Designing a minibinder against an Alphaproteobacteria DNA-binding protein

The starting design is a 78-residue minibinder that lays its first two helices against the target, a DNA-binding protein from Alphaproteobacteria.

Starting design: DKDKDEEELSPKVFELLERFARIVRALLASGADPDTIDDLVDLFENEVQMLAKGPPEAVEAPKAYGEFFLEYLRRLRE

Target: MDIRDIFAQNIRRVRRQRGVSQEELASLANIDRTYVSALERSVYSASLDVVASIAKALDVEPHELLLKSRRN

A model of the two together, with the target as the first chain:
Amino acid sequence: MDIRDIFAQNIRRVRRQRGVSQEELASLANIDRTYVSALERSVYSASLDVVASIAKALDVEPHELLLKSRRN
Amino acid sequence: DKDKDEEELSPKVFELLERFARIVRALLASGADPDTIDDLVDLFENEVQMLAKGPPEAVEAPKAYGEFFLEYLRRLRE
């Protein structure tokens, strides 16, 4: 599992928890909706700037999107 | 003695390094897997290399980036 998969899983999880659509997330993060969709499919490696922008849009710290969920 | 002029990194590289450092410290404090740290290091290295392809001084940058990168990794291991 690489960091693209971790990021994709966390974006989807946090976004759904906050009730935010891919379109809404794209608007909040100031990126294309197609790019959000690609990130959630682990197609692209996000830059550190994009990681920060998505974290701000979802009101979390950037590192939270890069941690595996370990709630057992 | 050695009072030579300061060599300065591009402001973009400093910003990238600061962001990288903050994220890595937070991941380590949160117990992130070592594989995640390795992947983030690779991402940072690629971003620095992409910057190096732009400006002319970036041709000289691989040494400077390498030295900062190695020193940075050494500090993170401590």

Target residues are always marked as such, and all others belong to the binder. On helix 1, L16, R19 and F20 gather around target L48, and R19 forms a salt bridge with target D49. Further along, I23, A26, L27 and S30 cover a patch made of target P62, H63, L66 and L67. Loop residue D33 pairs with target K68. On helix 2, D39 and L40 rest against target I3, while D39 and E47 hydrogen-bond to the backbone of target I3 and L48, respectively.

Every structure and outcome here is computed, and none is measured in a lab. Each round edits the baseline, meaning the best design so far.

Round 1. Any binding penalty from D33W/E47N? Result: Yes, a large predicted penalty. Tryptophan cannot keep D33's salt bridge with target K68, and the shorter, neutral asparagine may miss the target L48 backbone that E47 reaches. No reliable pose emerges, so both explanations are inferences. The starting design remains the baseline.

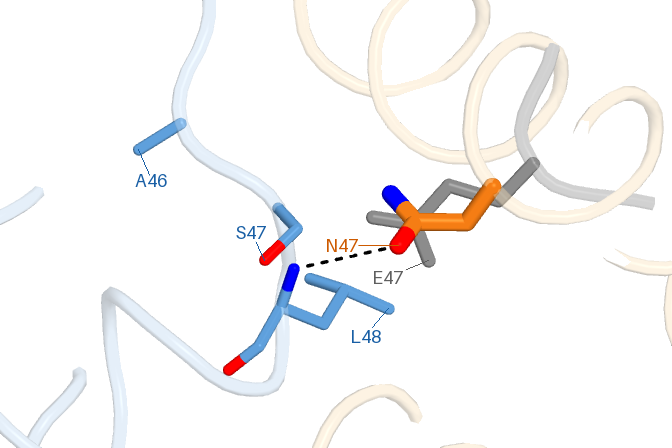
E47N beside target A46, S47 and L48, with the old side chain gray, the new one orange and the target residues blue. Each close-up shows one of several predicted models, with close polar atoms joined by dashes; the text goes by what most predictions agree on, which may be fewer bonds.

Round 2. Would the binder bind better or worse after L16F/R19F/A26Y/D33S? Result: Far worse, by prediction. The salt bridges with target D49 and K68 both lose their binder partners, and new aromatic rings may crowd target L48 and H63. The binder cannot be placed with confidence, and the edits are dropped.

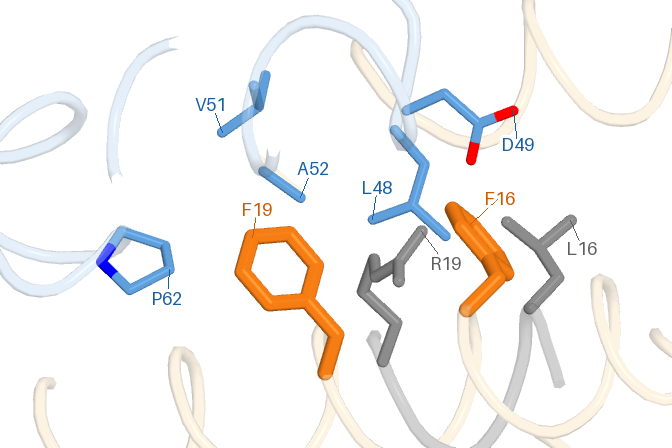
R19F and L16F near target L48, D49 and A52.

Round 3. How would you describe the impact of A26G/D39Q/L43Q/E47D on binding? Result: Positive, as modelled. Q39 keeps the hydrogen bond to the target I3 backbone and adds one to that of target M1. Where L43 only grazes the surface, Q43 lies along target A46, S47 and L48 and bonds to the target A46 backbone. Glutamine's long reach and amide tip plausibly suit such exposed backbone. D47 retains the bond to target L48, F44 now meets that leucine, and G26 nearly lets go of target H63. The edits share the credit and enter the baseline together.

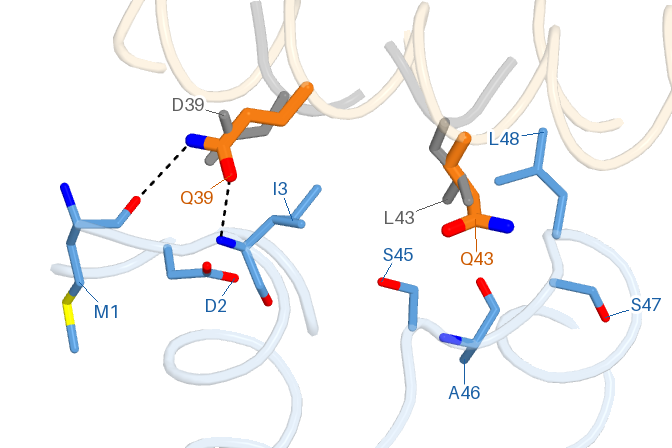
D39Q and L43Q with target M1 to I3 and S45 to L48.

Round 4. Any binding penalty from P34E/F69T? Result: None; the prediction is a bonus. Neither position 34 on helix 2 nor position 69 on helix 3 holds a steady target contact, before or after, and Q43 even loses its bond to the target A46 backbone. The contacts do not explain the gain. Both edits carry forward.

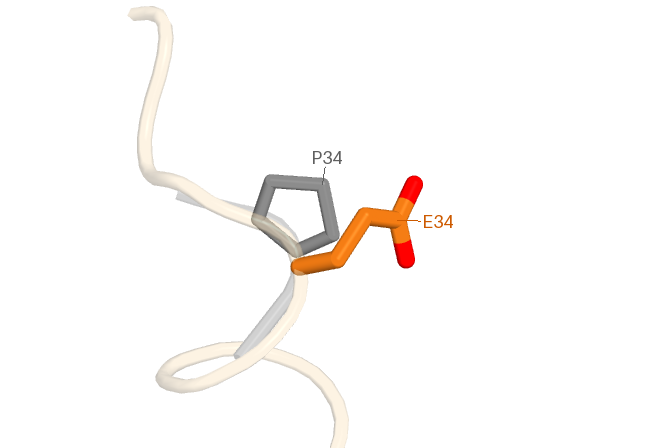
P34E, with no target residue close enough to draw.

Round 5. Would the binder bind better or worse after L16M/D47Q? Result: Much worse, the computation suggests. M16 only brushes target L48, and Q47 loses the hydrogen bond to that residue's backbone. Q43 also slips off target A46 and S47. A carboxylate at 47 may be the better partner for a backbone NH, though looser packing at 16 could matter too. The baseline stands.

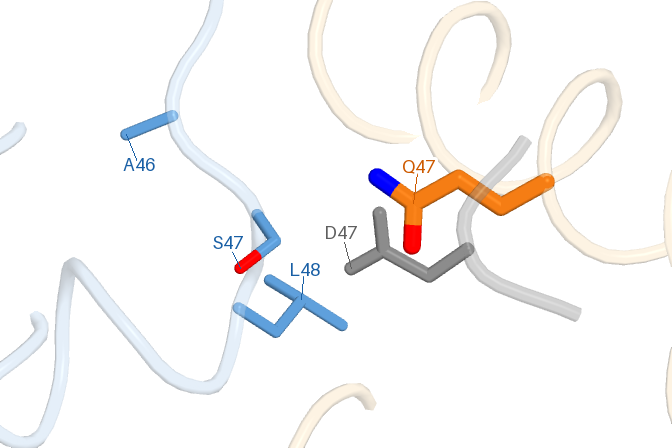
D47Q beside target A46, S47 and L48.

Round 6. How would you describe the impact of V13A/R19L/S30A/F68A on binding? Result: Negative, as predicted. L19 touches target L48 and A52 but cannot replace arginine's salt bridge with target D49, a plausible source of the loss. A30 still meets target L67. Positions 13 and 68 have no lasting target contact, although shrinking them could loosen the binder's fold. None is kept.

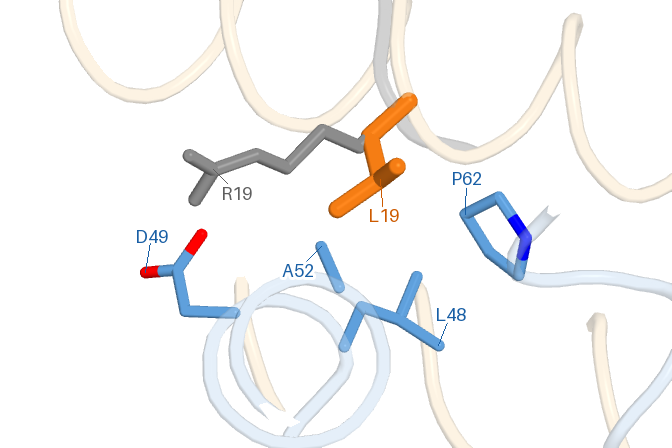
R19L near target L48, D49 and A52.

Round 7. Any binding penalty from S30I/Q39V? Result: Yes, a heavy one is expected. Valine's side chain cannot make Q39's hydrogen bonds to the backbone of target M1 and I3, and isoleucine adds bulk beside target L67. The pose is too uncertain to confirm either cause, and the baseline stays.

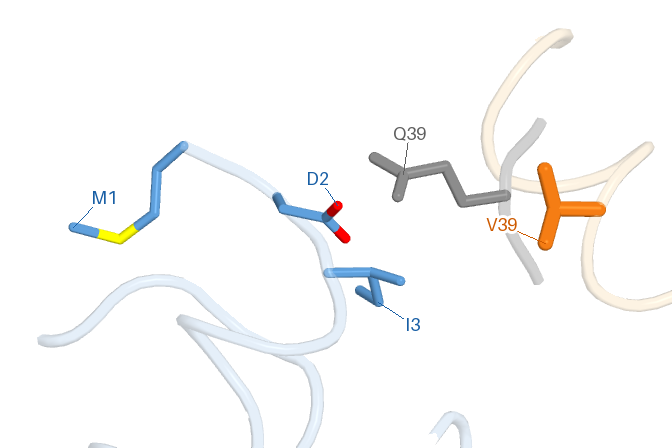
Q39V beside target M1, D2 and I3.

Round 8. Would the binder bind better or worse after K4T/S30G? Result: Neither; predicted binding is similar. Loop position 4 has no steady target contact, and G30 keeps only a faint touch on target L67, suggesting that serine contributes little there. R19 shifts its packing from target D49 to target L48 without losing the salt bridge. The edits are not adopted.

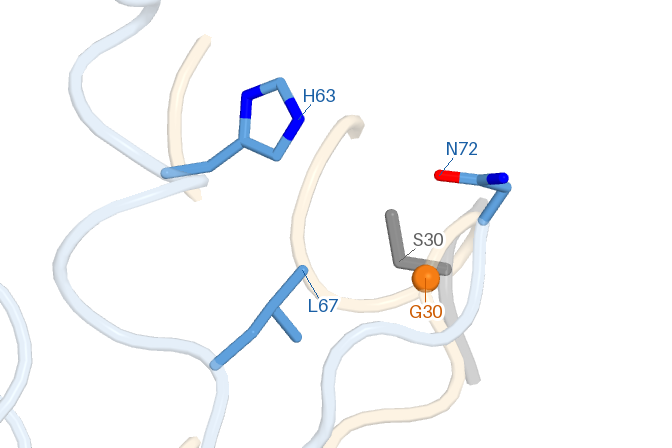
S30G near target H63, L67 and N72.

Round 9. How would you describe the impact of D1S/E67K on binding? Result: Positive, according to the prediction. Neither the chain's first residue nor position 67 on helix 3 engages the target in either form. The binder becomes less negatively charged, but no contact accounts for the improvement. Both edits join the baseline.

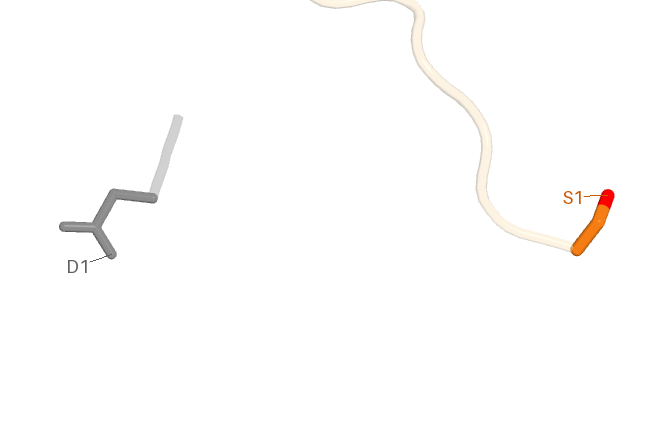
D1S, with the old binder laid onto the new pose and no target residue near enough to draw.

Round 10. Any binding penalty from D35E/F44A? Result: Yes, a predicted penalty. On helix 2, D35 only skims target M1, whereas the longer E35 bonds to its backbone and forms a salt bridge with target K68. Meanwhile, A44 gives up most of phenylalanine's contact with target L48. The lost hydrophobic cover may outweigh the new polar links, and the pair is dropped.

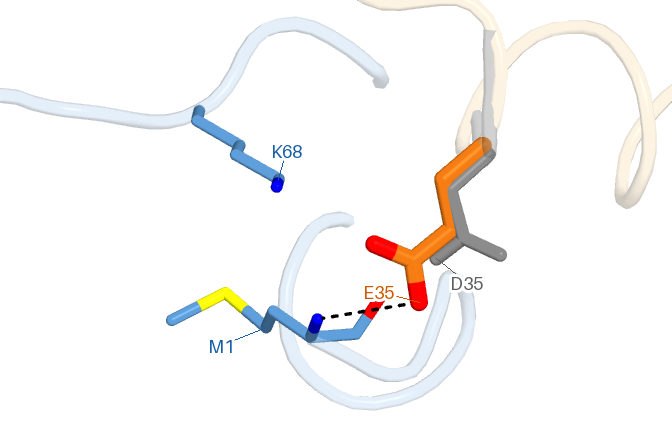
D35E with target M1 and K68.

Round 11. Would the binder bind better or worse after D35E/Y65K? Result: Far worse, as computed. This time E35 only grazes target M1 and K68, so its earlier links look unreliable. Position 65 on helix 3 has no steady target contact as tyrosine or lysine, leaving the drop unexplained by the interface. The baseline holds.

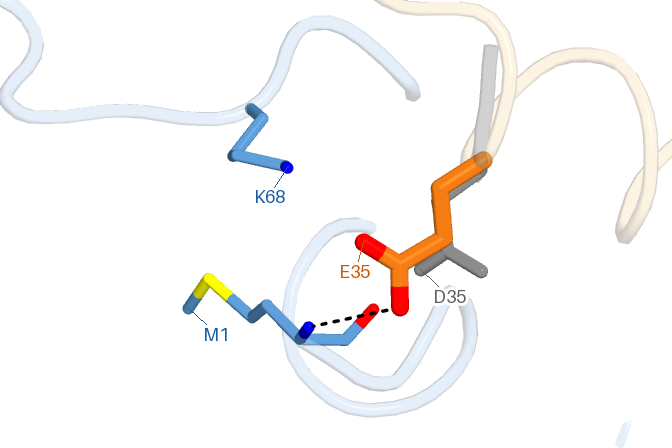
D35E near target M1 and K68.

Round 12. How would you describe the impact of V13A/Y65K on binding? Result: Strongly negative, by prediction. Neither position engages the target, and R19 merely repeats the shift tolerated in round 8. Y65K accompanies a large loss here and in round 11, so tyrosine may support the binder's fold, though the edit is never tested alone. Both edits are discarded.

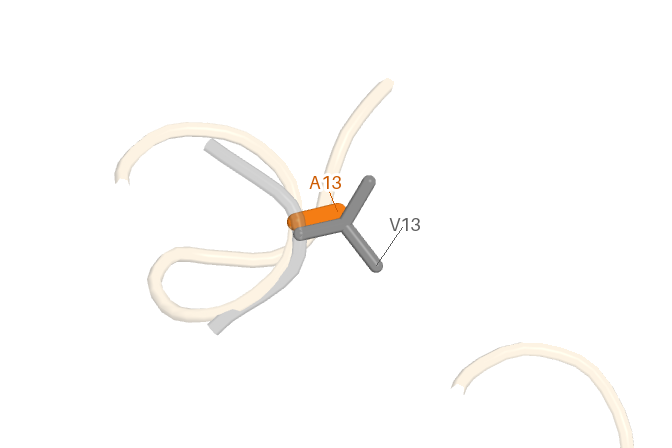
V13A, with no target residue within drawing range.

Round 13. Any binding penalty from S30Y/T36E/Q39M/D47I? Result: Yes, the modelled penalty is large. Hydrophobic side chains replace the polar ones that bond to the backbone of target M1, I3 and L48. E36 puts a charge where threonine skims target I3, I6 and L66, and Y30 adds bulk by target L67. Without a dependable pose, any of these could be responsible. The baseline is unchanged.

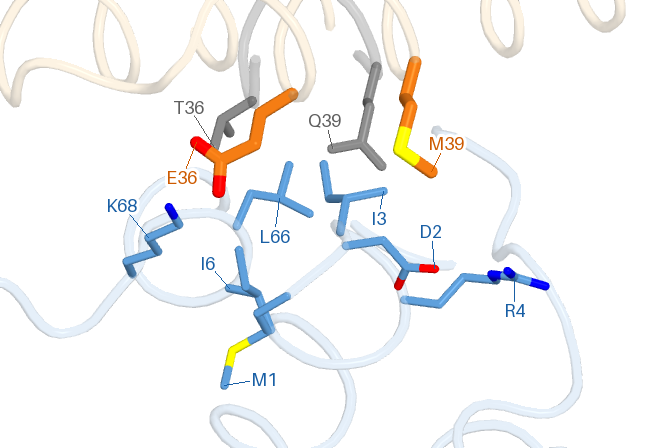
Q39M and T36E near target M1, I3, I6, L66 and K68.

Round 14. Would the binder bind better or worse after S10R/F44A? Result: Worse, the prediction says. Loop position 10 makes no steady target contact either way, while A44 again leaves target L48 scarcely touched. Together with round 10, this suggests that the phenyl ring provides useful packing against the leucine. Neither edit is kept.

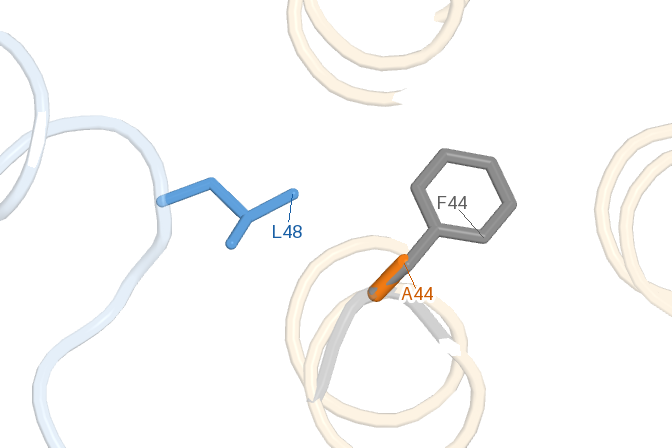
F44A beside target L48.

Round 15. How would you describe the impact of F44T/D47E/A64K/L73F on binding? Result: Very negative, as modelled. E47 preserves the backbone bond to target L48, but the smaller T44 hardly reaches that residue. R22 loses a salt bridge with target E61 and Q43 leaves target A46, although L40 gains contact with target I3 and L66. Positions 64 and 73 on helix 3 stay off the interface and might act through the fold. The causes cannot be separated, and the set is dropped.

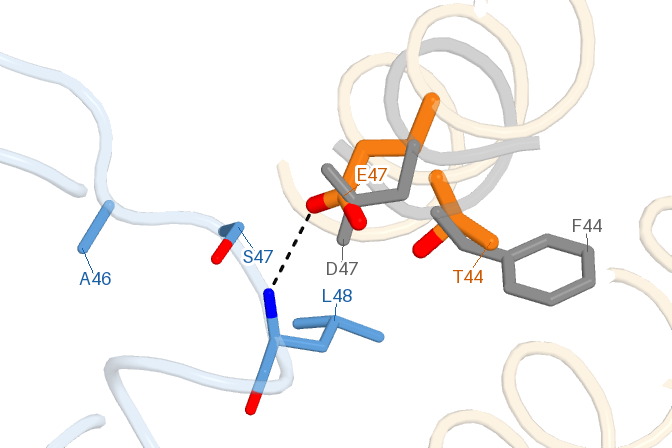
D47E and F44T with target A46, S47 and L48.

Round 16. Any binding penalty from P11K/P56E? Result: Yes, a penalty is expected. These positions on helices 1 and 3 lack steady target contacts before and after, so the interface offers no explanation. Proline's rigidity may help shape the binder, and both prolines stay.

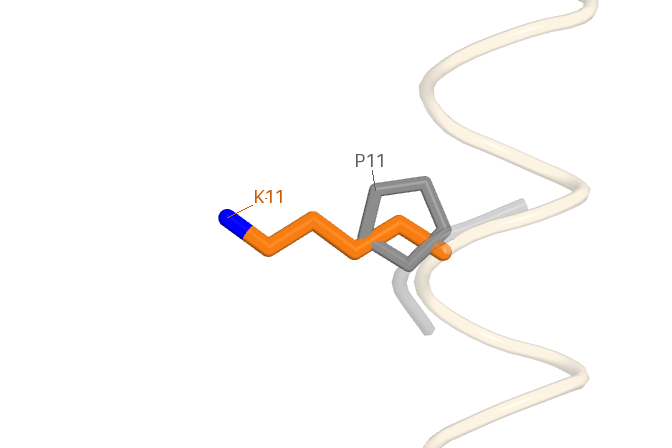
P11K, with no target residue close enough to show.

The best design overall combines rounds 3, 4 and 9, giving D1S/A26G/P34E/D39Q/L43Q/E47D/E67K/F69T. Its interface is modelled with confidence, and it is predicted to bind far better than the start.

Final design: SKDKDEEELSPKVFELLERFARIVRGLLASGADEDTIDQLVDQFENDVQMLAKGPPEAVEAPKAYGKFTLEYLRRLRE

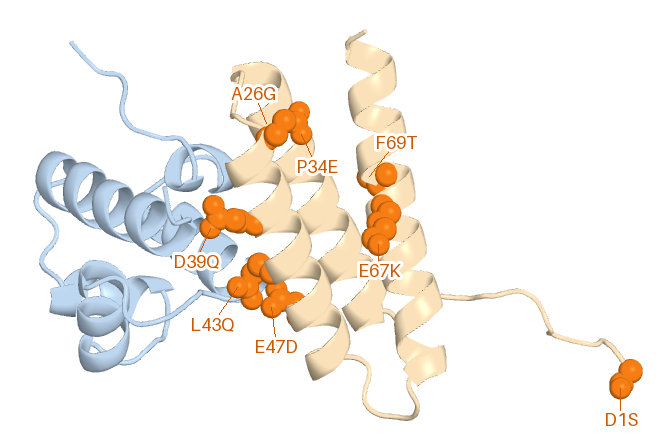
The whole final complex, with the target pale blue, the binder pale orange and the side chains that differ from the start as orange spheres.

For this target, the predictions favor hydrophobic cover on two patches. L16, F20, L40 and F44 surround target L48, while I23 and L27 lie across target P62, H63, L66 and L67. Exposed target backbone appears to want polar partners: glutamine at 39 for target M1 and I3, and an acidic side chain at 47 for target L48. Between them, Q43 hydrogen-bonds to target S45 and follows the adjoining loop. R19, R22 and D33 supply opposite charges for target D49, E61 and K68, respectively.

Because every edit is tested in company, the cautions are inferences. The predictions disfavor designs that remove those salt bridges, shrink F44, put a hydrophobic residue at 39 or a neutral one at 47, or add bulk at 30. Away from the interface, they favor keeping Y65, P11 and P56, which may hold the binding helices in place.